# Mutating an antibody Fv against a bacterial HPt domain

The starting design was an antibody Fv modelled against a largely helical face of an HPt domain-containing protein from a Rhodospirillaceae bacterium.

Target sequence: MASEPGPAIDLDHLGIYTQGNRDLELELLTMFLPNAQGYVDAMAEQAEVVHDSEAWWMSAHSLKGVSLGVGAGQLAELAEAAELLRDGAAHRRQEQIAALRSALERVRRFVAELG

Starting design: VH: QVQLQESGPGLVKPSETLSLTCTVSGGSISSEDWSWIRQPPGKGLEWIGYIMPDGVTFYNPSLKSRVTISVDTSKKQFSLKLSSVTAADTAVYYCARIEWFRLSAAPDIWGQGTMVTVSS VL: QSALTQPASVSGSPGQSITISCTGTSSDVGRYSSVSWYQQHPGKAPKFMIYDDSKRPSGVSNRFSGSKSGNTASLTISGLQAEDEADYYCSSFGYSPYAAFGGGTKLTVL

Predicted starting complex, target first:
Amino acid sequence: MASEPGPAIDLDHLGIYTQGNRDLELELLTMFLPNAQGYVDAMAEQAEVVHDSEAWWMSAHSLKGVSLGVGAGQLAELAEAAELLRDGAAHRRQEQIAALRSALERVRRFVAELG
Amino acid sequence: QVQLQESGPGLVKPSETLSLTCTVSGGSISSEDWSWIRQPPGKGLEWIGYIMPDGVTFYNPSLKSRVTISVDTSKKQFSLKLSSVTAADTAVYYCARIEWFRLSAAPDIWGQGTMVTVSS
Amino acid sequence: QSALTQPASVSGSPGQSITISCTGTSSDVGRYSSVSWYQQHPGKAPKFMIYDDSKRPSGVSNRFSGSKSGNTASLTISGLQAEDEADYYCSSFGYSPYAAFGGGTKLTVL
Repeated sequence: MASEPGPAIDLDHLGIYTQGNRDLELELLTMFLPNAQGYVDAMAEQAEVVHDSEAWWMSAHSLKGVSLGVGAGQLAELAEAAELLRDGAAHRRQEQIAALRSALERVRRFVAELG
Repeated sequence: QVQLQESGPGLVKPSETLSLTCTVSGGSISSEDWSWIRQPPGKGLEWIGYIMPDGVTFYNPSLKSRVTISVDTSKKQFSLKLSSVTAADTAVYYCARIEWFRLSAAPDIWGQGTMVTVSS
Repeated sequence: QSALTQPASVSGSPGQSITISCTGTSSDVGRYSSVSWYQQHPGKAPKFMIYDDSKRPSGVSNRFSGSKSGNTASLTISGLQAEDEADYYCSSFGYSPYAAFGGGTKLTVL
């Protein structure tokens, strides 16, 4: 069964870097969102081309890293799952993209409400 | 089989840029995550940053404004540049490979370390 | 700079077991982070001893074990030997760009 979603952003995790400074948190999250969107969009294009498995993995790997960096735990988990689909069936990759887009929208809404 | 060796000047003048290179042998450089870590004499380990295969970098916030990590795939090397150094940057500098374990990571293979002294 | 708290020193006698603690916030040691441990003898690079909280790399003695409970990770060394005298560091890499090392613990074997 899909994991129970935690908060879109774990502010306790992000707070290690920001020391609780809300303006810095918003700055980091605002930089994160277009980068994360770019990785998901690249993966969506790659999901239609089976032999681009290295590009798929690289995008998923980077999304995992940047998501962990801001405390986006659900995105990080879904990106790690996407890494495992490197050689997976196209329909599995398409399902994963849908999950990633949904999780990214949760983050976008969280950031809008934070500011 | 993967081995790492740091190289670069052991003495750097204050206000200049510390520049180190890590040479990677026994593996592919372009498919791994690479890191720099330092240790001031008699003190603990301090993480500097790392670089992912697509060039994305992550830096220690206390150093971020002064740090650049980059990769030269043709030379099988990655590098550290630390600008505007002071005596506080005197340390042994290590390069390391970052290995991932699902959602966490750790430096698992380390170079031998190179001492860099910042002094007039 | 260290977000992870370790005791400055611990000591034990040969043959005993000792435990070194590493305490952080839930974000440093909790759900999304795992702890690794390093052994460092004077003048040498750190040696990778424990990863993923409790796993040992190939070649590391089973006298070294790791565990985590709540916000505290622990390294336990059983059957203490003179060669175990070294500095020990915990590390958390859970928030990838914000990796941290503990301040280090000096183990003395008496």

HC and LC mark the binder's heavy and light chains, each numbered sequentially. HC Asp33 and the CDR-H2 loop sat along the target helix from Trp57 to Val66. In CDR-H3, HC Trp100 and Leu103 lay against target Lys64, while HC Arg102 formed a salt bridge with target Glu80. CDR-L3 covered target His13, Tyr17, Leu68 and Gly69.

All structures and binding outcomes here are computed predictions, and experiments might disagree. Each trial was compared with its parent, the best design up to that point.

## Trial 1: HC Pro53→Ser/Asp54→Gly, LC Tyr95→Phe/Tyr98→Ala

This variant was predicted to bind far more weakly than the starting design. It could not be placed reliably on the target. In the parent, HC Pro53 touched target Trp57 and His61, HC Asp54 hydrogen-bonded to target Tyr39 and Ser62, and the two LC tyrosines covered target His13, Tyr17 and Leu68. Trimming both patches probably removed too much support.

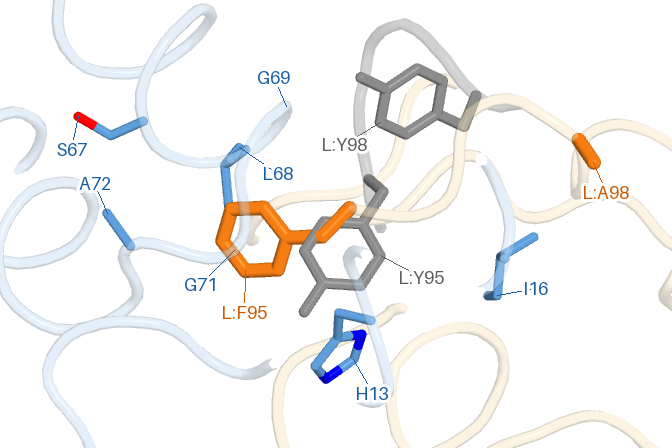
LC Tyr95→Phe/Tyr98→Ala overlaid on the parent's pose near target His13, Leu68 and Gly69, with old side chains gray, new ones orange and target residues blue. Dashes in these pictures mark polar contacts in a single prediction; the discussion ignores those that don't recur across predictions.

## Trial 2: HC Asp54→Met/Phe58→Trp/Arg102→Tyr

These three mutations made a much poorer predicted binder. HC Met54 touched target Tyr39 and Met58 without the aspartate's hydrogen bonds, and the ring at HC 58 shifted from target Gly65 and Val66 to Gly69. HC Tyr102 still met target Glu80, but lacked the charge for a salt bridge. Added bulk apparently could not replace the polar pairings.

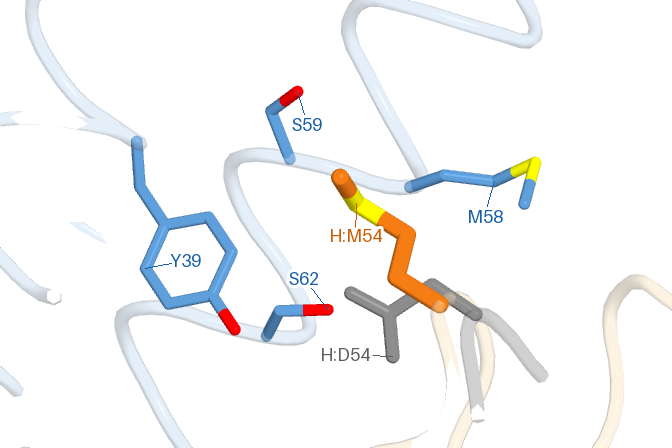
HC Asp54→Met beside target Tyr39, Met58 and Ser62.

## Trial 3: HC Leu103→Ala, LC Arg31→Thr/Tyr95→Phe/Ser96→Leu

The resulting design was expected to be a far weaker binder, and its pose was uncertain. HC Leu103 had nestled among target Lys64, Ala76, Glu77 and Glu80, a space that alanine could hardly fill. That loss is a plausible cause, though it cannot be separated from the LC mutations.

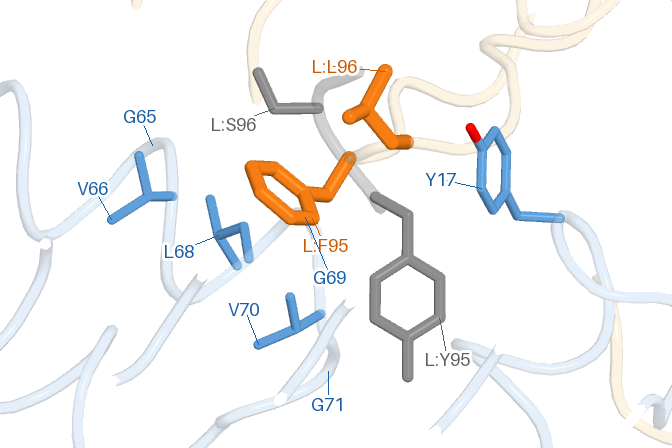
LC Tyr95→Phe/Ser96→Leu overlaid on the parent's pose near target Tyr17, Leu68 and Gly69.

## Trial 4: HC Arg102→Tyr/Leu103→Tyr, LC Tyr95→Gln

With these substitutions, the Fv was predicted to bind much more weakly. No dependable pose emerged. The mutations removed the charge facing target Glu80, enlarged the neighbouring HC side chain and took away the LC ring that had rested on target His13 and Leu68.

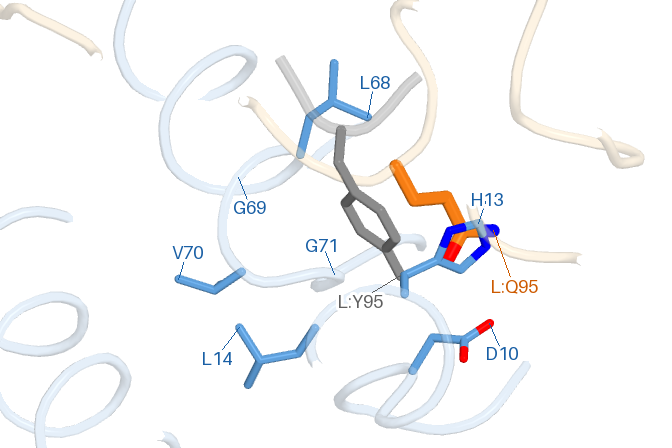
LC Tyr95→Gln overlaid on the parent's pose near target His13 and Leu68.

## Trial 5: HC Glu32→Tyr/Val56→Thr, LC Ser96→Leu

This combination was predicted to bind more tightly and became the parent. HC Val56 had only grazed target Tyr39, whereas threonine, similar in shape but bearing a hydroxyl, hydrogen-bonded to it. LC Leu96 settled against target Tyr17, which serine had not reached. HC 32 made no lasting contact before or after. Either new interaction may have outweighed the packing lost at target His13, His61 and Gly65.

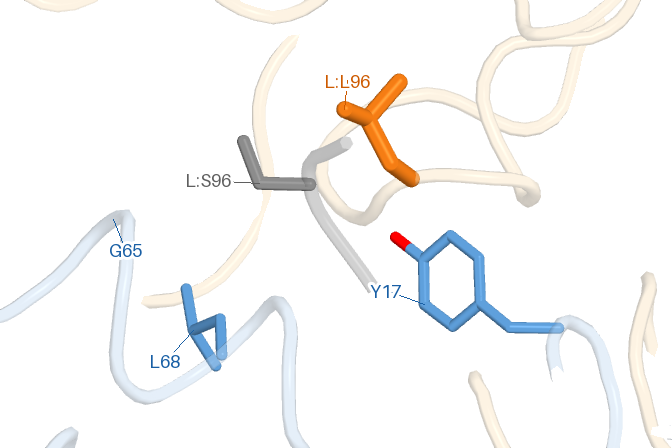
LC Ser96→Leu with target Tyr17, Gly65 and Leu68.

## Trial 6: HC Ser30→Asn/Phe58→Ser, LC Leu96→Asp

The variant was a poorer predicted binder than its new parent. HC Asn30 kept serine's hydrogen bond to target Glu54 and also touched Met58. However, HC Ser58 lost the ring's contacts with target Gly65 and Val66, and LC Asp96 let go of target Tyr17. Losing these hydrophobic contacts likely cost more than was gained.

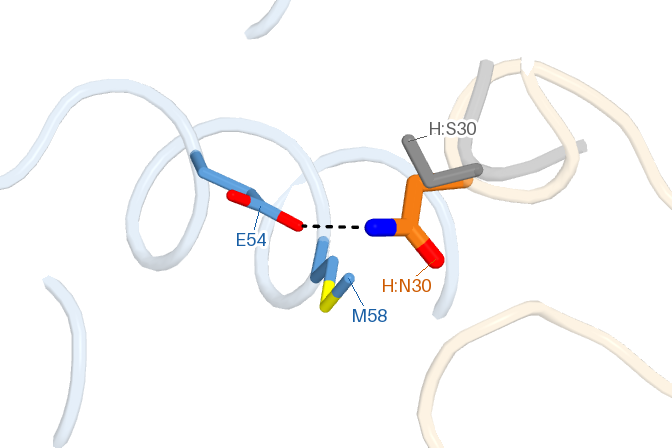
HC Ser30→Asn beside target Glu54 and Met58.

## Trial 7: HC Met52→Val/Arg102→Met, LC Tyr32→Lys/Tyr95→Phe

Together these gave a far poorer predicted binder, with no trustworthy pose. Methionine at HC 102 could not retain the salt bridge to target Glu80, and valine at HC 52 may have been too short to cover target His61 and Ser62. The LC mutations' share was unclear.

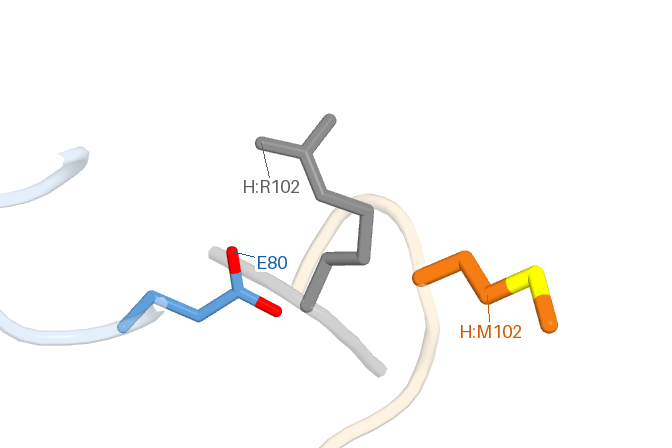
HC Arg102→Met overlaid on the parent's pose beside target Glu80.

## Trial 8: HC Ser31→Arg, LC Asp53→Asn/Pro97→Asn/Ala99→Ile

This design was expected to be a stronger binder, and all four mutations were carried forward. LC Pro97 had leaned on target Tyr17; asparagine instead hydrogen-bonded to the backbone of target Gly65, where the lack of a side chain eases access. That bond may have helped. LC 53 and 99 stayed out of steady contact, while HC Arg31 came near target Arg86, a normally unfavorable meeting of like charges.

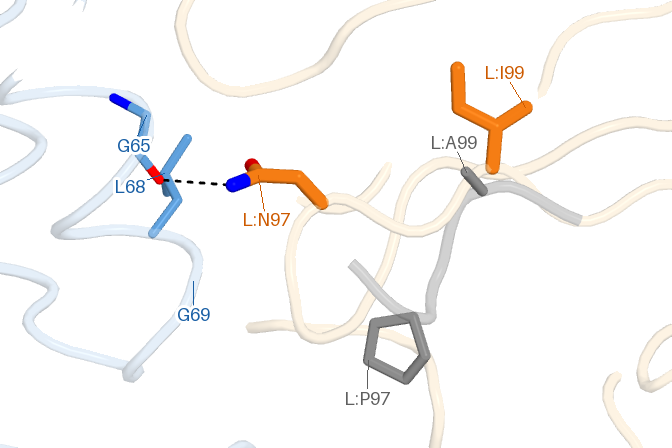
LC Pro97→Asn/Ala99→Ile near target Gly65, Leu68 and Gly69, with the old binder overlaid on the new pose.

## Trial 9: LC Ser27→Val/Phe93→Asn/Tyr95→His

Predicted binding was about unchanged by these mutations, so the parent stayed. LC Val27 gained packing against target His13 and Ile16, both of which LC His95 touched as tyrosine had. LC Asn93 lost phenylalanine's contact with target Leu68, and LC Arg31 gained a salt bridge to target Asp10. Gains and losses may have cancelled.

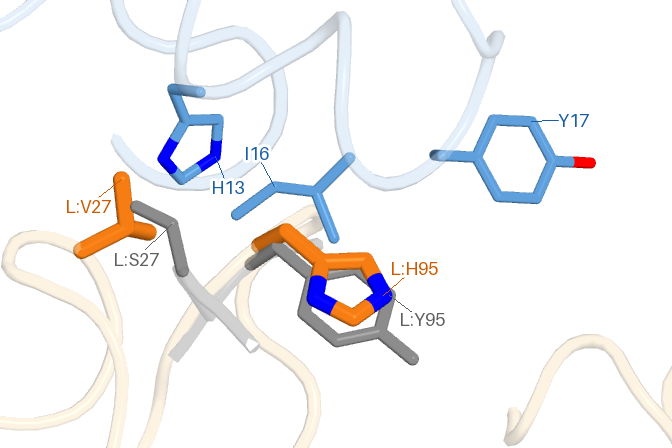
LC Ser27→Val/Tyr95→His with target His13, Ile16 and Tyr17.

## Trial 10: LC Phe93→Pro

Proline alone made a better predicted binder, which became the parent. The contact with target Leu68 disappeared, and LC Arg31 again paired with target Asp10. Trial 9 made the same exchange without a net benefit, so these contacts do not fully explain the result. Proline's restricted backbone may have helped shape CDR-L3.

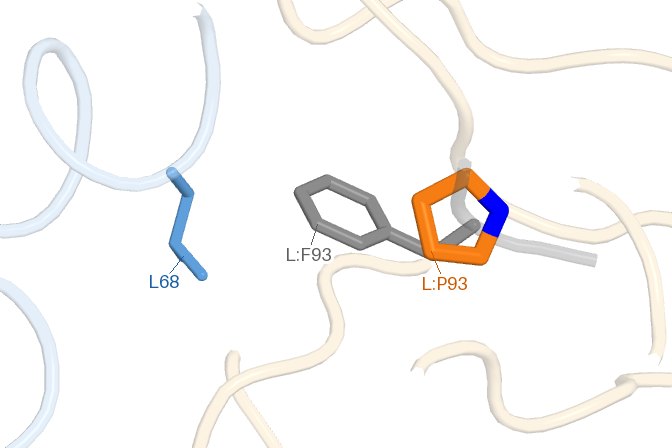
LC Phe93→Pro and target Leu68.

## Trial 11: LC Tyr95→Ser

The serine variant was predicted to bind about as tightly as the parent and was not kept. Tyrosine had covered target His13, Ile16 and Tyr17. Serine retained the first two contacts and added a hydrogen bond to the His13 backbone, perhaps compensating for the missing ring.

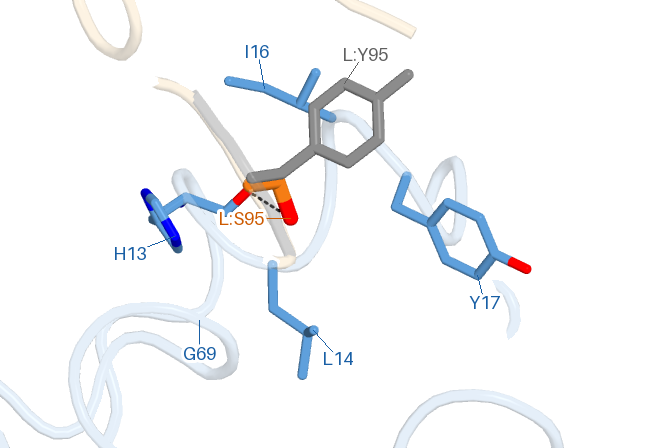
LC Tyr95→Ser among target His13, Ile16 and Tyr17.

## Trial 12: HC Met52→Gln/Arg102→Tyr, LC Tyr95→Leu

This trio was expected to produce a much weaker binder. Its placement on the target was unresolved. Since LC 95 had just tolerated losing its ring, suspicion fell more on removing the charge opposite target Glu80, or on disturbing HC Met52's fit against target His61 and Ser62.

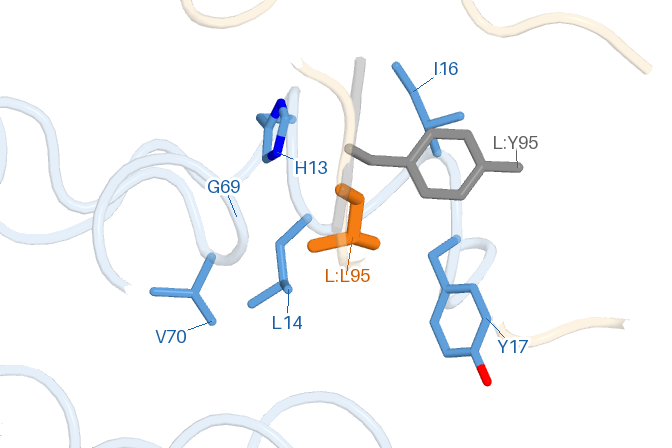
LC Tyr95→Leu near target His13, Ile16 and Tyr17.

## Trial 13: HC Ser30→Gly/Asp33→Tyr/Asp54→Phe/Leu103→Met

The quadruple mutant was predicted to bind far more weakly, and no reliable complex was obtained. In the parent, HC Asp33 and Asp54 hydrogen-bonded to target His61 and Ser62, respectively. Large aromatic replacements probably broke those bonds and crowded the helix.

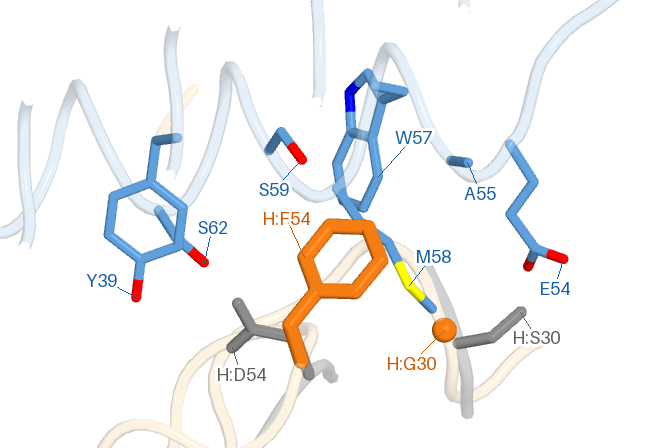
HC Ser30→Gly/Asp54→Phe overlaid on the parent's pose near target Tyr39, Glu54, Trp57 and Ser62.

## Trial 14: LC Gly94→Ser/Leu96→Ala/Asn97→Leu

Changing these three loop residues gave a much poorer predicted binder. LC Leu96 had touched target Tyr17 and shared a backbone hydrogen bond with Gly69; alanine's backbone bonded to target His13 instead. LC Leu97 still met target Gly65, but without asparagine's hydrogen bond. LC 94 remained peripheral, while LC Tyr95 lost target His13, suggesting a shifted loop.

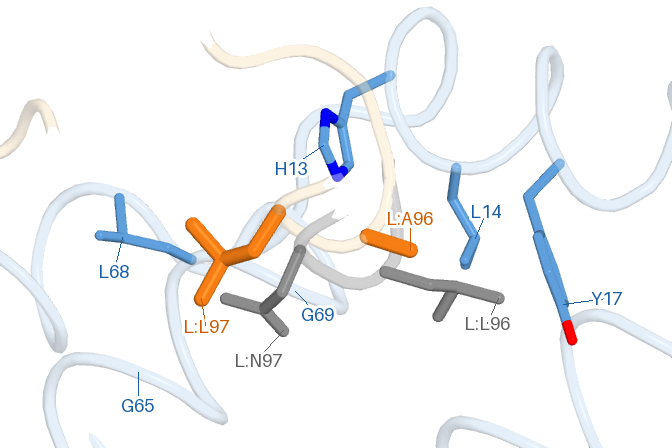
LC Leu96→Ala/Asn97→Leu with target His13, Tyr17, Gly65 and Gly69.

## Trial 15: LC Leu96→Pro

With proline here, the Fv was expected to be a far weaker binder. Contact with target Tyr17 survived, but the backbone bond to Gly69 did not. Proline lacks an amide hydrogen and constrains the chain, either of which could explain that loss. LC Tyr95 also parted from target Ile16 and Tyr17, and LC Arg31 from target Asp10.

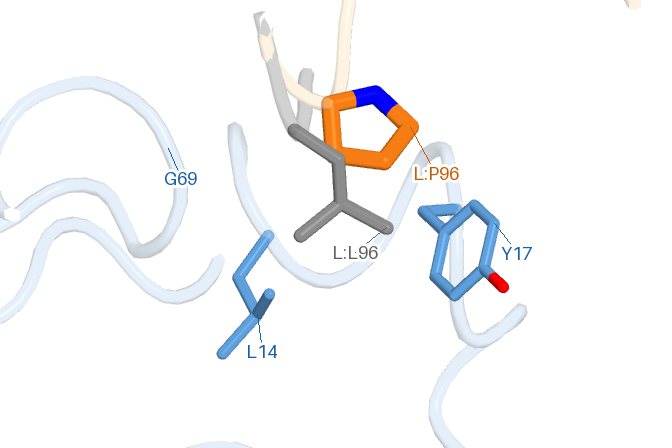
LC Leu96→Pro beside target Leu14, Tyr17 and Gly69.

## Trial 16: HC Ser30→Met/Met52→Asn/Pro53→Tyr

This variant was predicted to bind much more weakly. HC Asn52 only brushed target His61 and Ser62, where methionine had fitted closely, and HC Asp33 and Phe58 lost packing along the same helix. HC 30 stayed marginal. New contacts, including HC Tyr53 with target Met58 and an HC Arg31 salt bridge to target Glu54, apparently could not offset the looser fit.

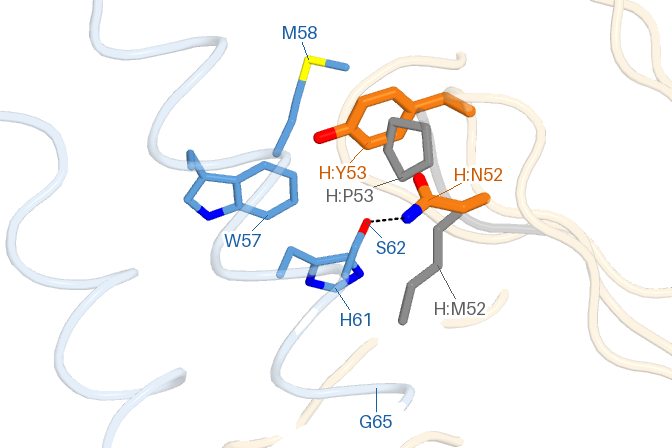
HC Met52→Asn/Pro53→Tyr with target Trp57, Met58, His61 and Ser62.

## Trial 17: LC Arg31→Asn/Leu96→Gln/Asn97→Gln

These three amides made a far poorer predicted binder. LC Asn31 lost the salt bridge to target Asp10, and LC Gln96 touched target Tyr17 without the backbone bond to Gly69. LC Gln97, one carbon longer than asparagine, rested on target Leu68 instead of bonding to Gly65. Any of these lost polar links could have contributed.

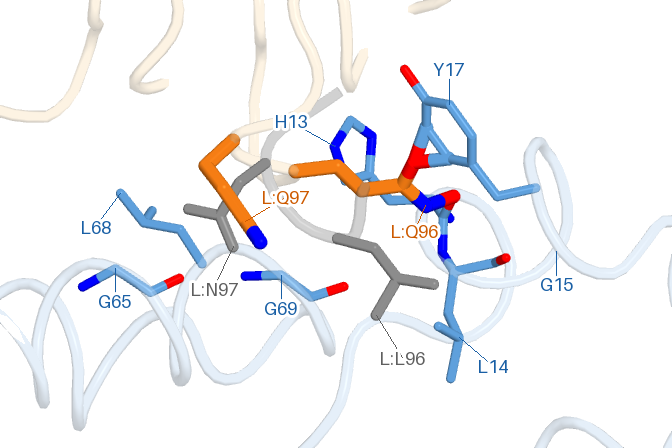
LC Leu96→Gln/Asn97→Gln near target Tyr17, Gly65, Leu68 and Gly69, with the old binder overlaid on the new pose.

## The final design

The best design came from trial 10 and was predicted to bind far more tightly than the start, with a confidently modelled interface. It carried HC Ser31→Arg/Glu32→Tyr/Val56→Thr and LC Asp53→Asn/Phe93→Pro/Ser96→Leu/Pro97→Asn/Ala99→Ile.

Final sequence: VH: QVQLQESGPGLVKPSETLSLTCTVSGGSISRYDWSWIRQPPGKGLEWIGYIMPDGTTFYNPSLKSRVTISVDTSKKQFSLKLSSVTAADTAVYYCARIEWFRLSAAPDIWGQGTMVTVSS VL: QSALTQPASVSGSPGQSITISCTGTSSDVGRYSSVSWYQQHPGKAPKFMIYDNSKRPSGVSNRFSGSKSGNTASLTISGLQAEDEADYYCSSPGYLNYIAFGGGTKLTVL

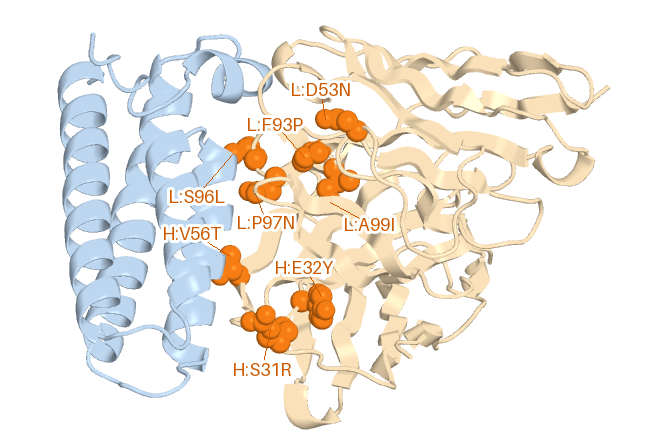
The final complex, with the target pale blue, the binder pale orange and side chains changed from the start as orange spheres.

## What this target wants from a binder

Around the target's His61 helix, the predictions favored small polar groups beside hydrophobic cover. HC Asp33, Asp54 and Thr56 hydrogen-bonded to target His61, Ser62 and Tyr39, respectively, while HC Met52, Pro53, Phe58, Trp100 and Leu103 supplied packing. They also favored arginine at HC 102, opposite target Glu80. No HC position was mutated alone, so these preferences are inferences.

In the LC, they favored proline at 93, leucine at 96 against target Tyr17 with its backbone bonded to Gly69, asparagine at 97 reaching target Gly65, and a positive charge at 31 facing target Asp10. LC 95 was more forgiving, accepting serine in place of tyrosine.

The predictions argued against proline at LC 96, bulky replacements for the HC interface aspartates and a neutral residue at HC 102. Variants that traded established hydrogen bonds or salt bridges for packing alone repeatedly fared poorly.